The binder covers a mostly helical surface on a Bacteroidota protein containing a type IV restriction endonuclease Mrr domain. Nonpolar side chains line this surface, with serines and basic residues among and around them.

The target sequence is: MLNENNIVSLLAEHLKRNGYKINQALLTHQQGIDIIAESTKHMLYIEAKGETSSKEDSDRYGDPFNNSQIISHVSRAILASMKILHDKPAGSKTKAGIALPDTPPHRDLVEKVFNPIKTLGIKVFFVSDKNVVEQ

The starting design, an 80-residue minibinder that meets the target with its second and third helices, is: DDDDADDADVDDEGEDADLPLSPADRQLLREFRRMLRIFRRLSRHSGSPAARRRARRKYRVLKIVFRWARSWLREQAAAQ

Predicted complex (target, then binder):
Amino acid sequence: MLNENNIVSLLAEHLKRNGYKINQALLTHQQGIDIIAESTKHMLYIEAKGETSSKEDSDRYGDPFNNSQIISHVSRAILASMKILHDKPAGSKTKAGIALPDTPPHRDLVEKVFNPIKTLGIKVFFVSDKNVVEQ
Amino acid sequence: DDDDADDADVDDEGEDADLPLSPADRQLLREFRRMLRIFRRLSRHSGSPAARRRARRKYRVLKIVFRWARSWLREQAAAQ
């Protein structure tokens, strides 16, 4: 499983390969935008969510990924992206994105609202140990 | 008909009163409603017709995301 620090690190490396300078990559519980990256054309602001799991070895306590938690995380990331896109000055070239674990629960939920997310101007990145997929 | 006639769930957080949501999830839906009201206002009062049309489109689309989130949160809470 990928914690948020893994998601941030893997995505930052991906963005560097795609021509971004990484201005900020938060790897702790600090407040703020998880990744701020700069290209020659724009600033990209990304909220990242790692996997959270209760790993309990007893029966019935290895709770599976709670869909309510995933929905809340994705919804908060979408809202944060909209605030960034709305609040930044009109003269700035601002882009926003969300970074999520590349797992079936995250993919399935995002795909139900993918066209709305794109229409809102929000980039989506799915991150795994092996690669980053930009949607 | 008008988009406003269909917006009771958007405008009235009392519509959430029967949902078994956590306080954090209620706050999330409240924040969504605040953003929706901003885009609806812009769709009516921004300076250019193009800006108003863009804001209306964003309002409609964000409404879809809000309804998706609210519906899934309700469904997950009821399943517990």
């Amino acid at each position: 499983m990928l914690n948020e620090n893994n998601i941030v690190s893997l995505l930052a490396e991906h963005l560097k390969r795609n021509g971004y300078k990484i201005n900020q990559a938060l790897l702790t519980h600090q407040q703020g935008i998880d990744i701020i990256a700069e290209s020659t054309k724009h600033m990209l602001y990304i909220e990242a969510k790692g996997e959270t799991s209760s790993k309990e070895d007893s029966d019935r306590y290895g709770d599976p990924f709670n869909n309510s938690q995933i929905i809340s995380h994705v919804s908060r990331a979408i809202l944060a992206s909209m605030k960034i896109l709305h609040d930044k000055p009109a003269g700035s070239k601002t882009k926003a994105g969300i970074a999520l674990p590349d797992t079936p629960p995250h993919r399935d939920l995002v795909e139900k609202v993918f066209n709305p997310i794109k229409t809102l101007g929000i980039k989506v990145f799915f991150v795994s140990d092996k690669n980053v997929v930009e949607q | 008909d008008d988009d406003d006639a269909d917006d009771a769930d958007v405008d009235d957080e009392g519509e959430d009163a029967d949902l078994p949501l956590s306080p954090a999830d209620r706050q999330l839906l409240r924040e969504f409603r605040r953003m929706l009201r901003i885009f609806r206002r812009l769709s009516r009062h921004s300076g250019s017709p193009a800006a108003r049309r863009r804001a209306r489109r964003k309002y409609r689309v964000l409404k879809i995301v809000f309804r998706w989130a609210r519906s899934w949160l309700r469904e997950q809470a009821a399943a517990q």

All structures here are predicted, and every effect on binding is computed from them rather than measured. Substitutions are always in the binder, and each variant is compared with the working design, the best one so far.

The first variant combines D25S, L28K and V61I. On the binder's second helix, Asp25 bonds to target Ser72 and Arg76, and Leu28 rests on Ser75 and Arg76; on the third, Val61 meets target Pro116, Thr119 and Leu120. Checked in silico, this looks like a major downgrade. No reliable complex emerges, perhaps because an acid is lost and a positive charge added beside target Arg76.

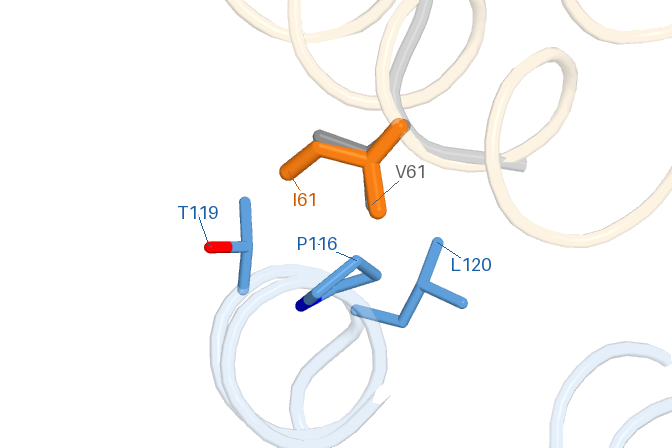
V61I laid onto the earlier pose by target Pro116, Thr119 and Leu120, with the old side chain gray, the new orange and target residues blue. These views use one predicted model apiece and draw its polar contacts as dashes; the text counts only contacts that most of the models share.

Next come F32D, M35K, L42I and I64R. The original residues touch target Ser75, Lys83, His86 (faintly) and Pro116, respectively. Under these substitutions, predicted binding is far worse. The binder finds no dependable placement, plausibly because three nonpolar contacts become charged.

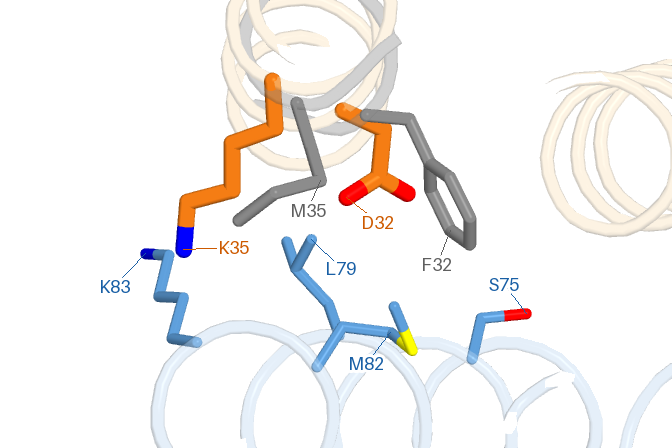
M35K and F32D laid onto the earlier pose by target Ser75, Leu79, Met82 and Lys83.

F39L shrinks a second-helix residue lying against target Met82. Predicted affinity is reduced. Leucine only grazes Met82, and binder Ile64 loses its contact with target Pro116, suggesting looser packing in this setting.

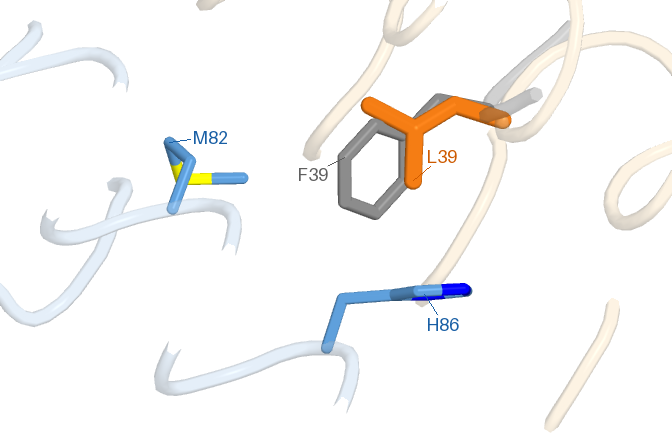
F39L beside target Met82 and His86.

D25Q, I64Y and W68F alter the aspartate bonded to target Ser72 and Arg76, the isoleucine on Pro116, and a third-helix tryptophan covering Val74, Leu109 and Val113. The computed outlook is strongly negative. With no trustworthy complex to inspect, the cause cannot be assigned.

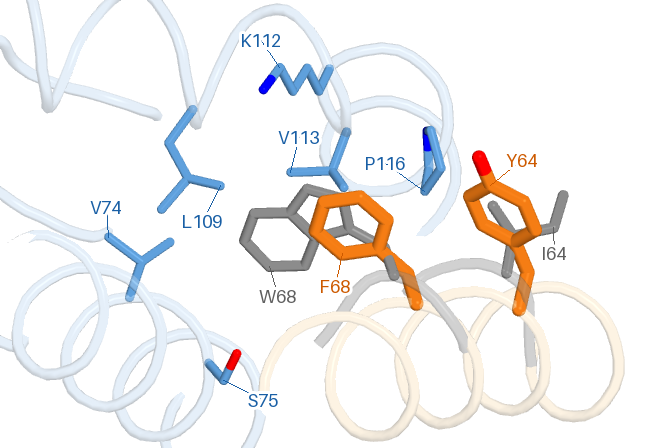
W68F and I64Y near target Val74, Leu109, Val113 and Pro116.

V10I changes a loop residue with no lasting target contact. The modelled complex holds about as tightly as that of the working design. Isoleucine finds no partner either, and it is not kept.

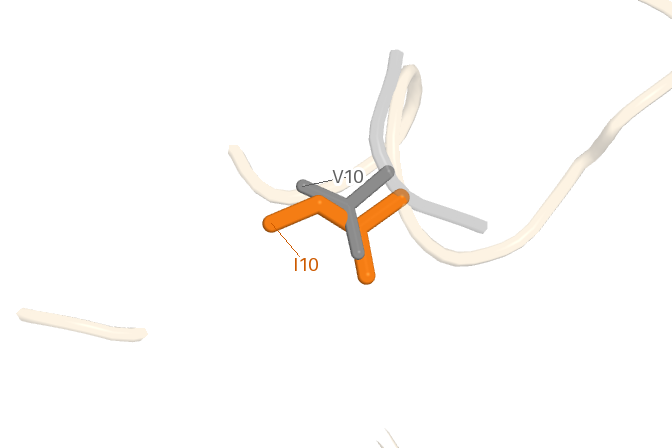
V10I, with no target residue close enough to draw.

W72L replaces a third-helix tryptophan spanning target Ile71, Leu109 and Lys112. One would expect this variant to bind far more tightly. Leucine keeps only Ile71, and binder Ile64 slips from target Pro116, so the contacts do not explain the gain; a smaller side chain may let the helix seat better. W72L enters the working design.

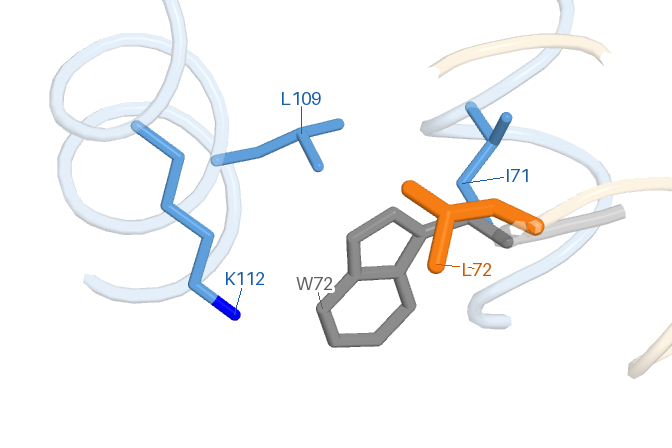
W72L beside target Ile71, Leu109 and Lys112.

W68G removes the ring lying on target Leu109 and Val113. In silico, it looks like a large downgrade. Glycine makes no stable contact, although binder Leu28 gains target Leu79. The loss probably reflects an uncovered nonpolar patch, and glycine also tends to weaken helices.

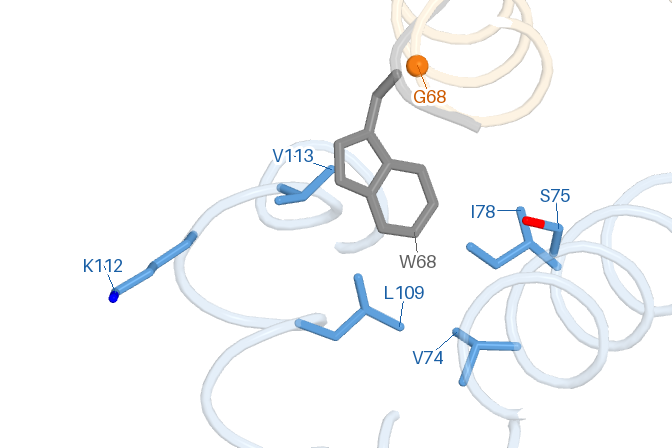
W68G near target Val74, Ile78, Leu109 and Val113.

F39I, W68G and L72W change the residues on target Met82, on Leu109 and Val113, and on Ile71, respectively. Modelled binding is much worse. No convincing complex forms, in keeping with the earlier preferences for binder Trp68 and Leu72.

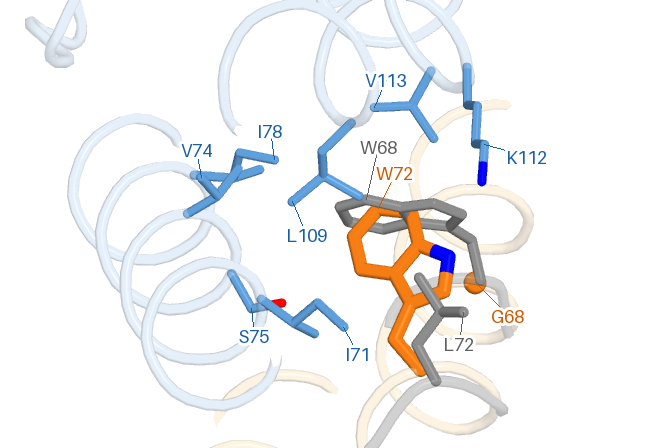
L72W and W68G near target Ile71, Leu109, Lys112 and Val113.

I38V trims a second-helix residue touching target His86. Predicted affinity is essentially unchanged. Valine still reaches His86, so the extra methyl group seems dispensable. The working design retains Ile38.

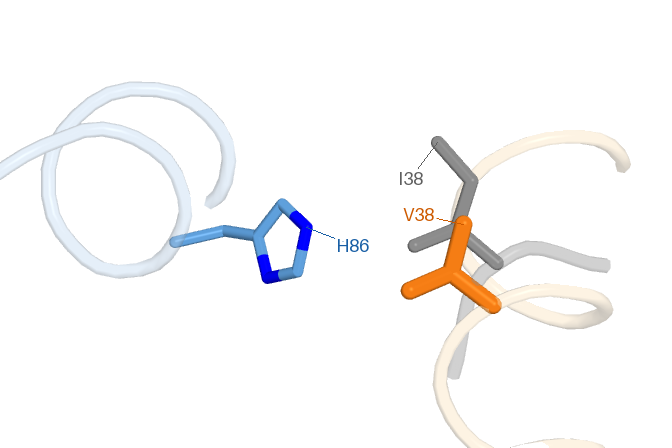
I38V beside target His86.

I38W, L42I, L62F and A69M come together. Binder Ile38 touches target His86, which Leu42 grazes; Leu62 meets Leu120, and Ala69 skims Ile71 and Ser75. The predicted outlook is negative. Yet binder Trp38 hydrogen-bonds to target His86, Phe62 adds Met82 and Leu85, and Met69 settles on Ser75, while Ile42 loses touch. These mostly richer contacts leave the decline unexplained.

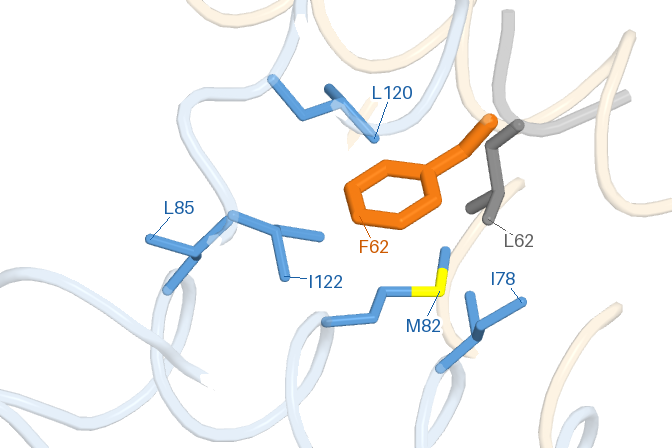
L62F among target Ile78, Met82, Leu85 and Leu120.

E31I, L42I and R57V replace a glutamate salt-bridged to target Lys83, the leucine grazing His86, and an arginine against Thr119. The modelled complex binds less tightly. Binder Ile31 lies on target Leu79, and Val57 scarcely reaches Thr119. The lost charge pair may contribute.

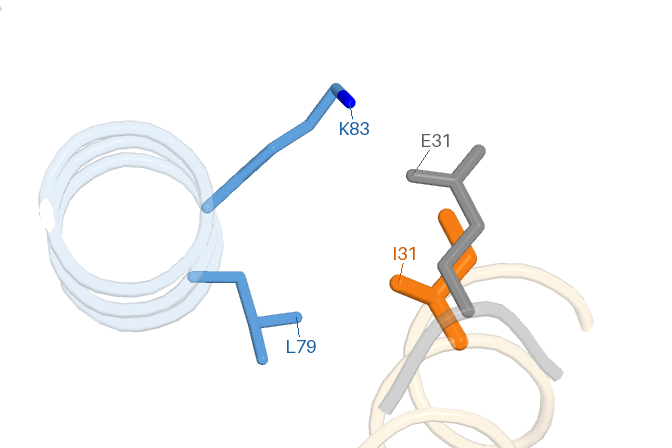
E31I beside target Leu79 and Lys83.

F32M, V61W, W68M and Q76V span both helices. Binder Phe32 rests on target Ser75 and Leu79; Val61 on Pro116, Thr119 and Leu120; Trp68 on Leu109 and Val113; and Gln76 on Ser68. One would expect far weaker binding. Most partners remain, though positions 57 and 61 both lose target Thr119. Crowding at 61 or thinner coverage at 68 could be responsible.

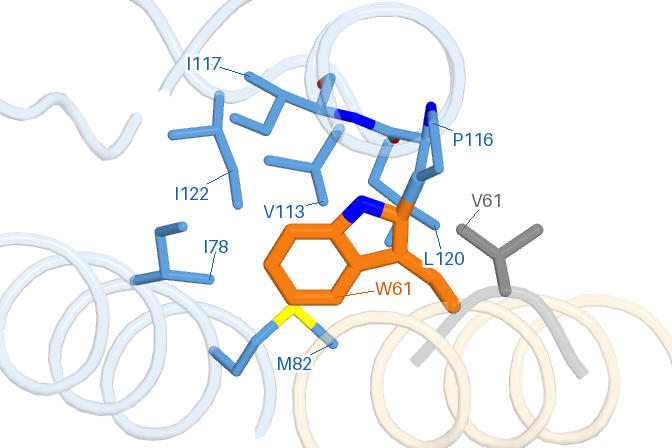
V61W among target Met82, Pro116, Ile117 and Leu120.

D25T replaces the aspartate hydrogen-bonded to target Ser72. Checked in silico, it looks like a downgrade. Threonine holds no steady contact, suggesting that the carboxylate's reach or charge matters at this polar edge.

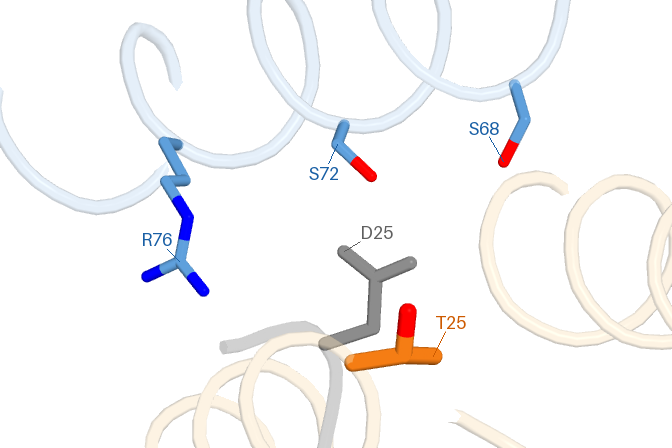
D25T near target Ser68, Ser72 and Arg76.

E31M changes only the glutamate paired with target Lys83. Under it, predicted binding is worse. Methionine lies on target Leu79, as isoleucine did, and that nonpolar contact apparently cannot repay the lost salt bridge.

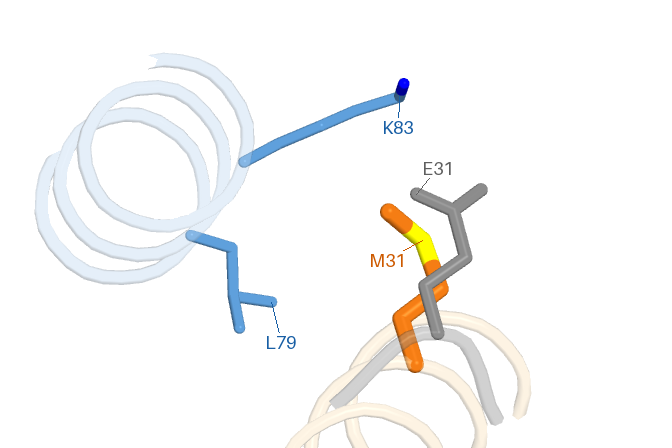
E31M beside target Leu79 and Lys83.

A24S, F39L and Q76E change an alanine brushing target Arg76, the phenylalanine on Met82 and the glutamine on Ser68. Predicted affinity is improved, and all three join the working design. Binder Ser24 hydrogen-bonds to target Arg76 through both backbone and side chain, while binder Glu76 touches target Ser68 and Ile71. Leu39 again only grazes Met82; since it was unfavorable alone, one or both companions probably supply the gain.

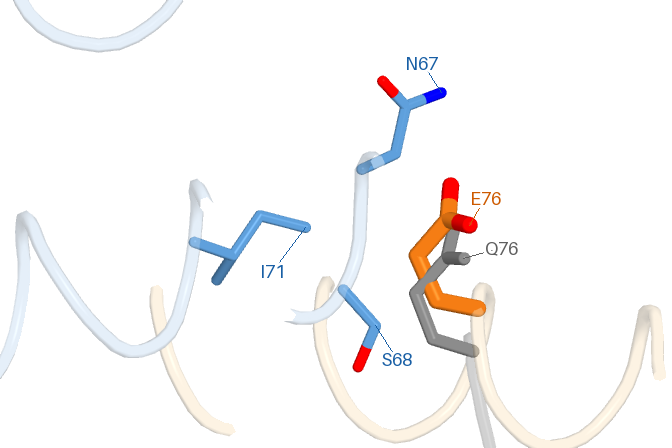
Q76E beside target Asn67, Ser68 and Ile71.

L28A shortens the leucine lying across target Ser72, Ser75 and Arg76. The computed outlook is strongly negative. Alanine keeps only Arg76, and binder Ser24 loses its backbone bond to that residue. Leucine likely both fills space and steadies the neighboring polar contacts.

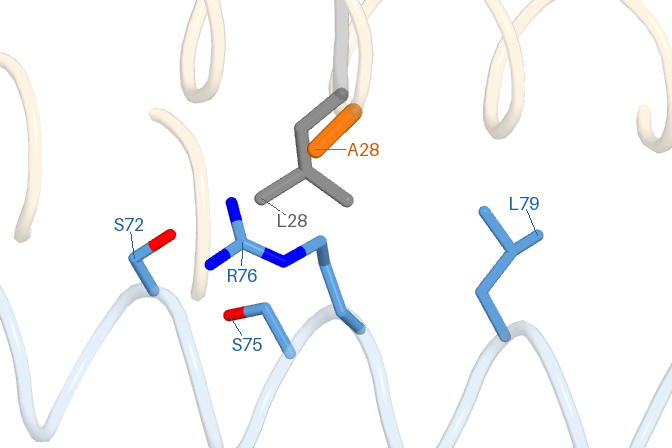
L28A near target Ser72, Ser75, Arg76 and Leu79.

R34Q, L42A, K58I and I64F follow. Binder Arg34 has no steady partner, Lys58 touches target Leu120, and Leu42 and Ile64 brush His86 and Pro116, respectively. The modelled complex binds more tightly, and all four are carried forward. Binder Ile58 reaches target Met82, Leu85 and Leu120, Phe64 covers Val113 and Pro116, and Arg54 bonds to the Leu85 backbone. Gln34 and Ala42 add no contacts, and Glu31 trades target Lys83 for Arg76. Broader nonpolar packing is a plausible cause, though no substitution is isolated.

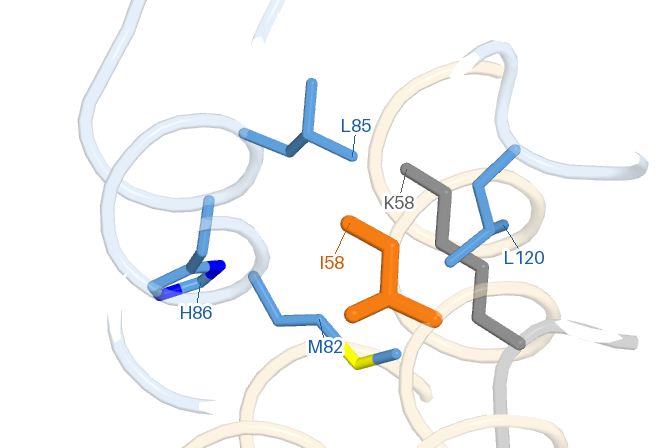
K58I among target Met82, Leu85, His86 and Leu120.

L28F, E31S, V61L and E76V are made together. Binder Leu28 touches target Ser72 and Arg76; Glu31 pairs with Arg76; Val61 nestles among Met82, Pro116, Ile117 and Leu120; and Glu76 meets Asn67, Ser68 and Ile71. One would expect much weaker binding. No reliable arrangement is found, possibly because two snug residues grow while a salt bridge disappears.

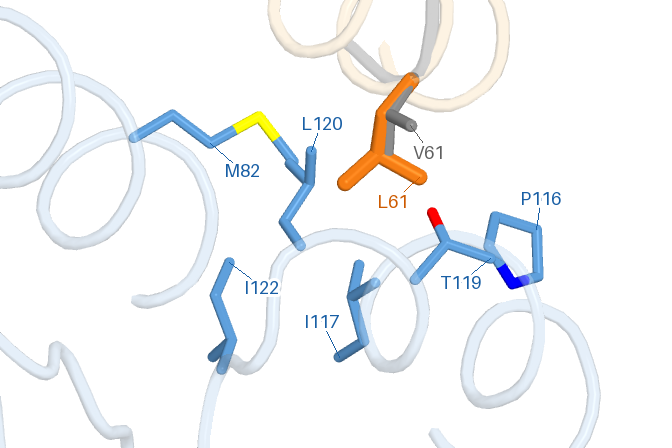
V61L laid onto the earlier pose by target Met82, Pro116, Ile117 and Leu120.

The best design overall carries A24S, R34Q, F39L, L42A, K58I, I64F, W72L and Q76E. Its interface is confidently modelled, and it is predicted to bind far better than the start.

Its sequence is: DDDDADDADVDDEGEDADLPLSPSDRQLLREFRQMLRILRRASRHSGSPAARRRARRIYRVLKFVFRWARSLLREEAAAQ

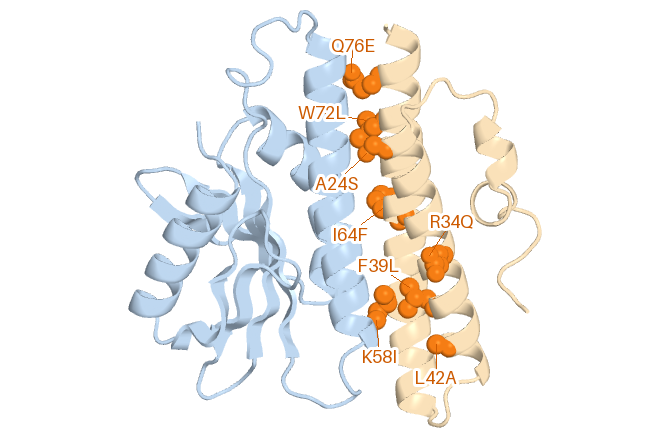
The final complex, with the target pale blue, the binder pale orange and side chains that differ from the start as orange spheres.

Against this target, the predictions favor a nonpolar third-helix face with carefully sized side chains: tryptophan at 68 over target Leu109 and Val113, leucine rather than tryptophan at 72 against Ile71, and probably a small valine at 61, although its replacements were only tried in combination. Binder Ile58 and Phe64, adopted within a group, spread this face from target Leu85 to Val113.

On the second helix, they favor leucine at 28 with polar partners around it: aspartate at 25 for target Ser68 and Ser72, glutamate at 31 for Lys83 or Arg76, and possibly serine at 24 for Arg76. They argue against stripping down positions 28 or 68, making 31 nonpolar, charging several nonpolar contacts at once, or adding bulk merely to touch more of the target.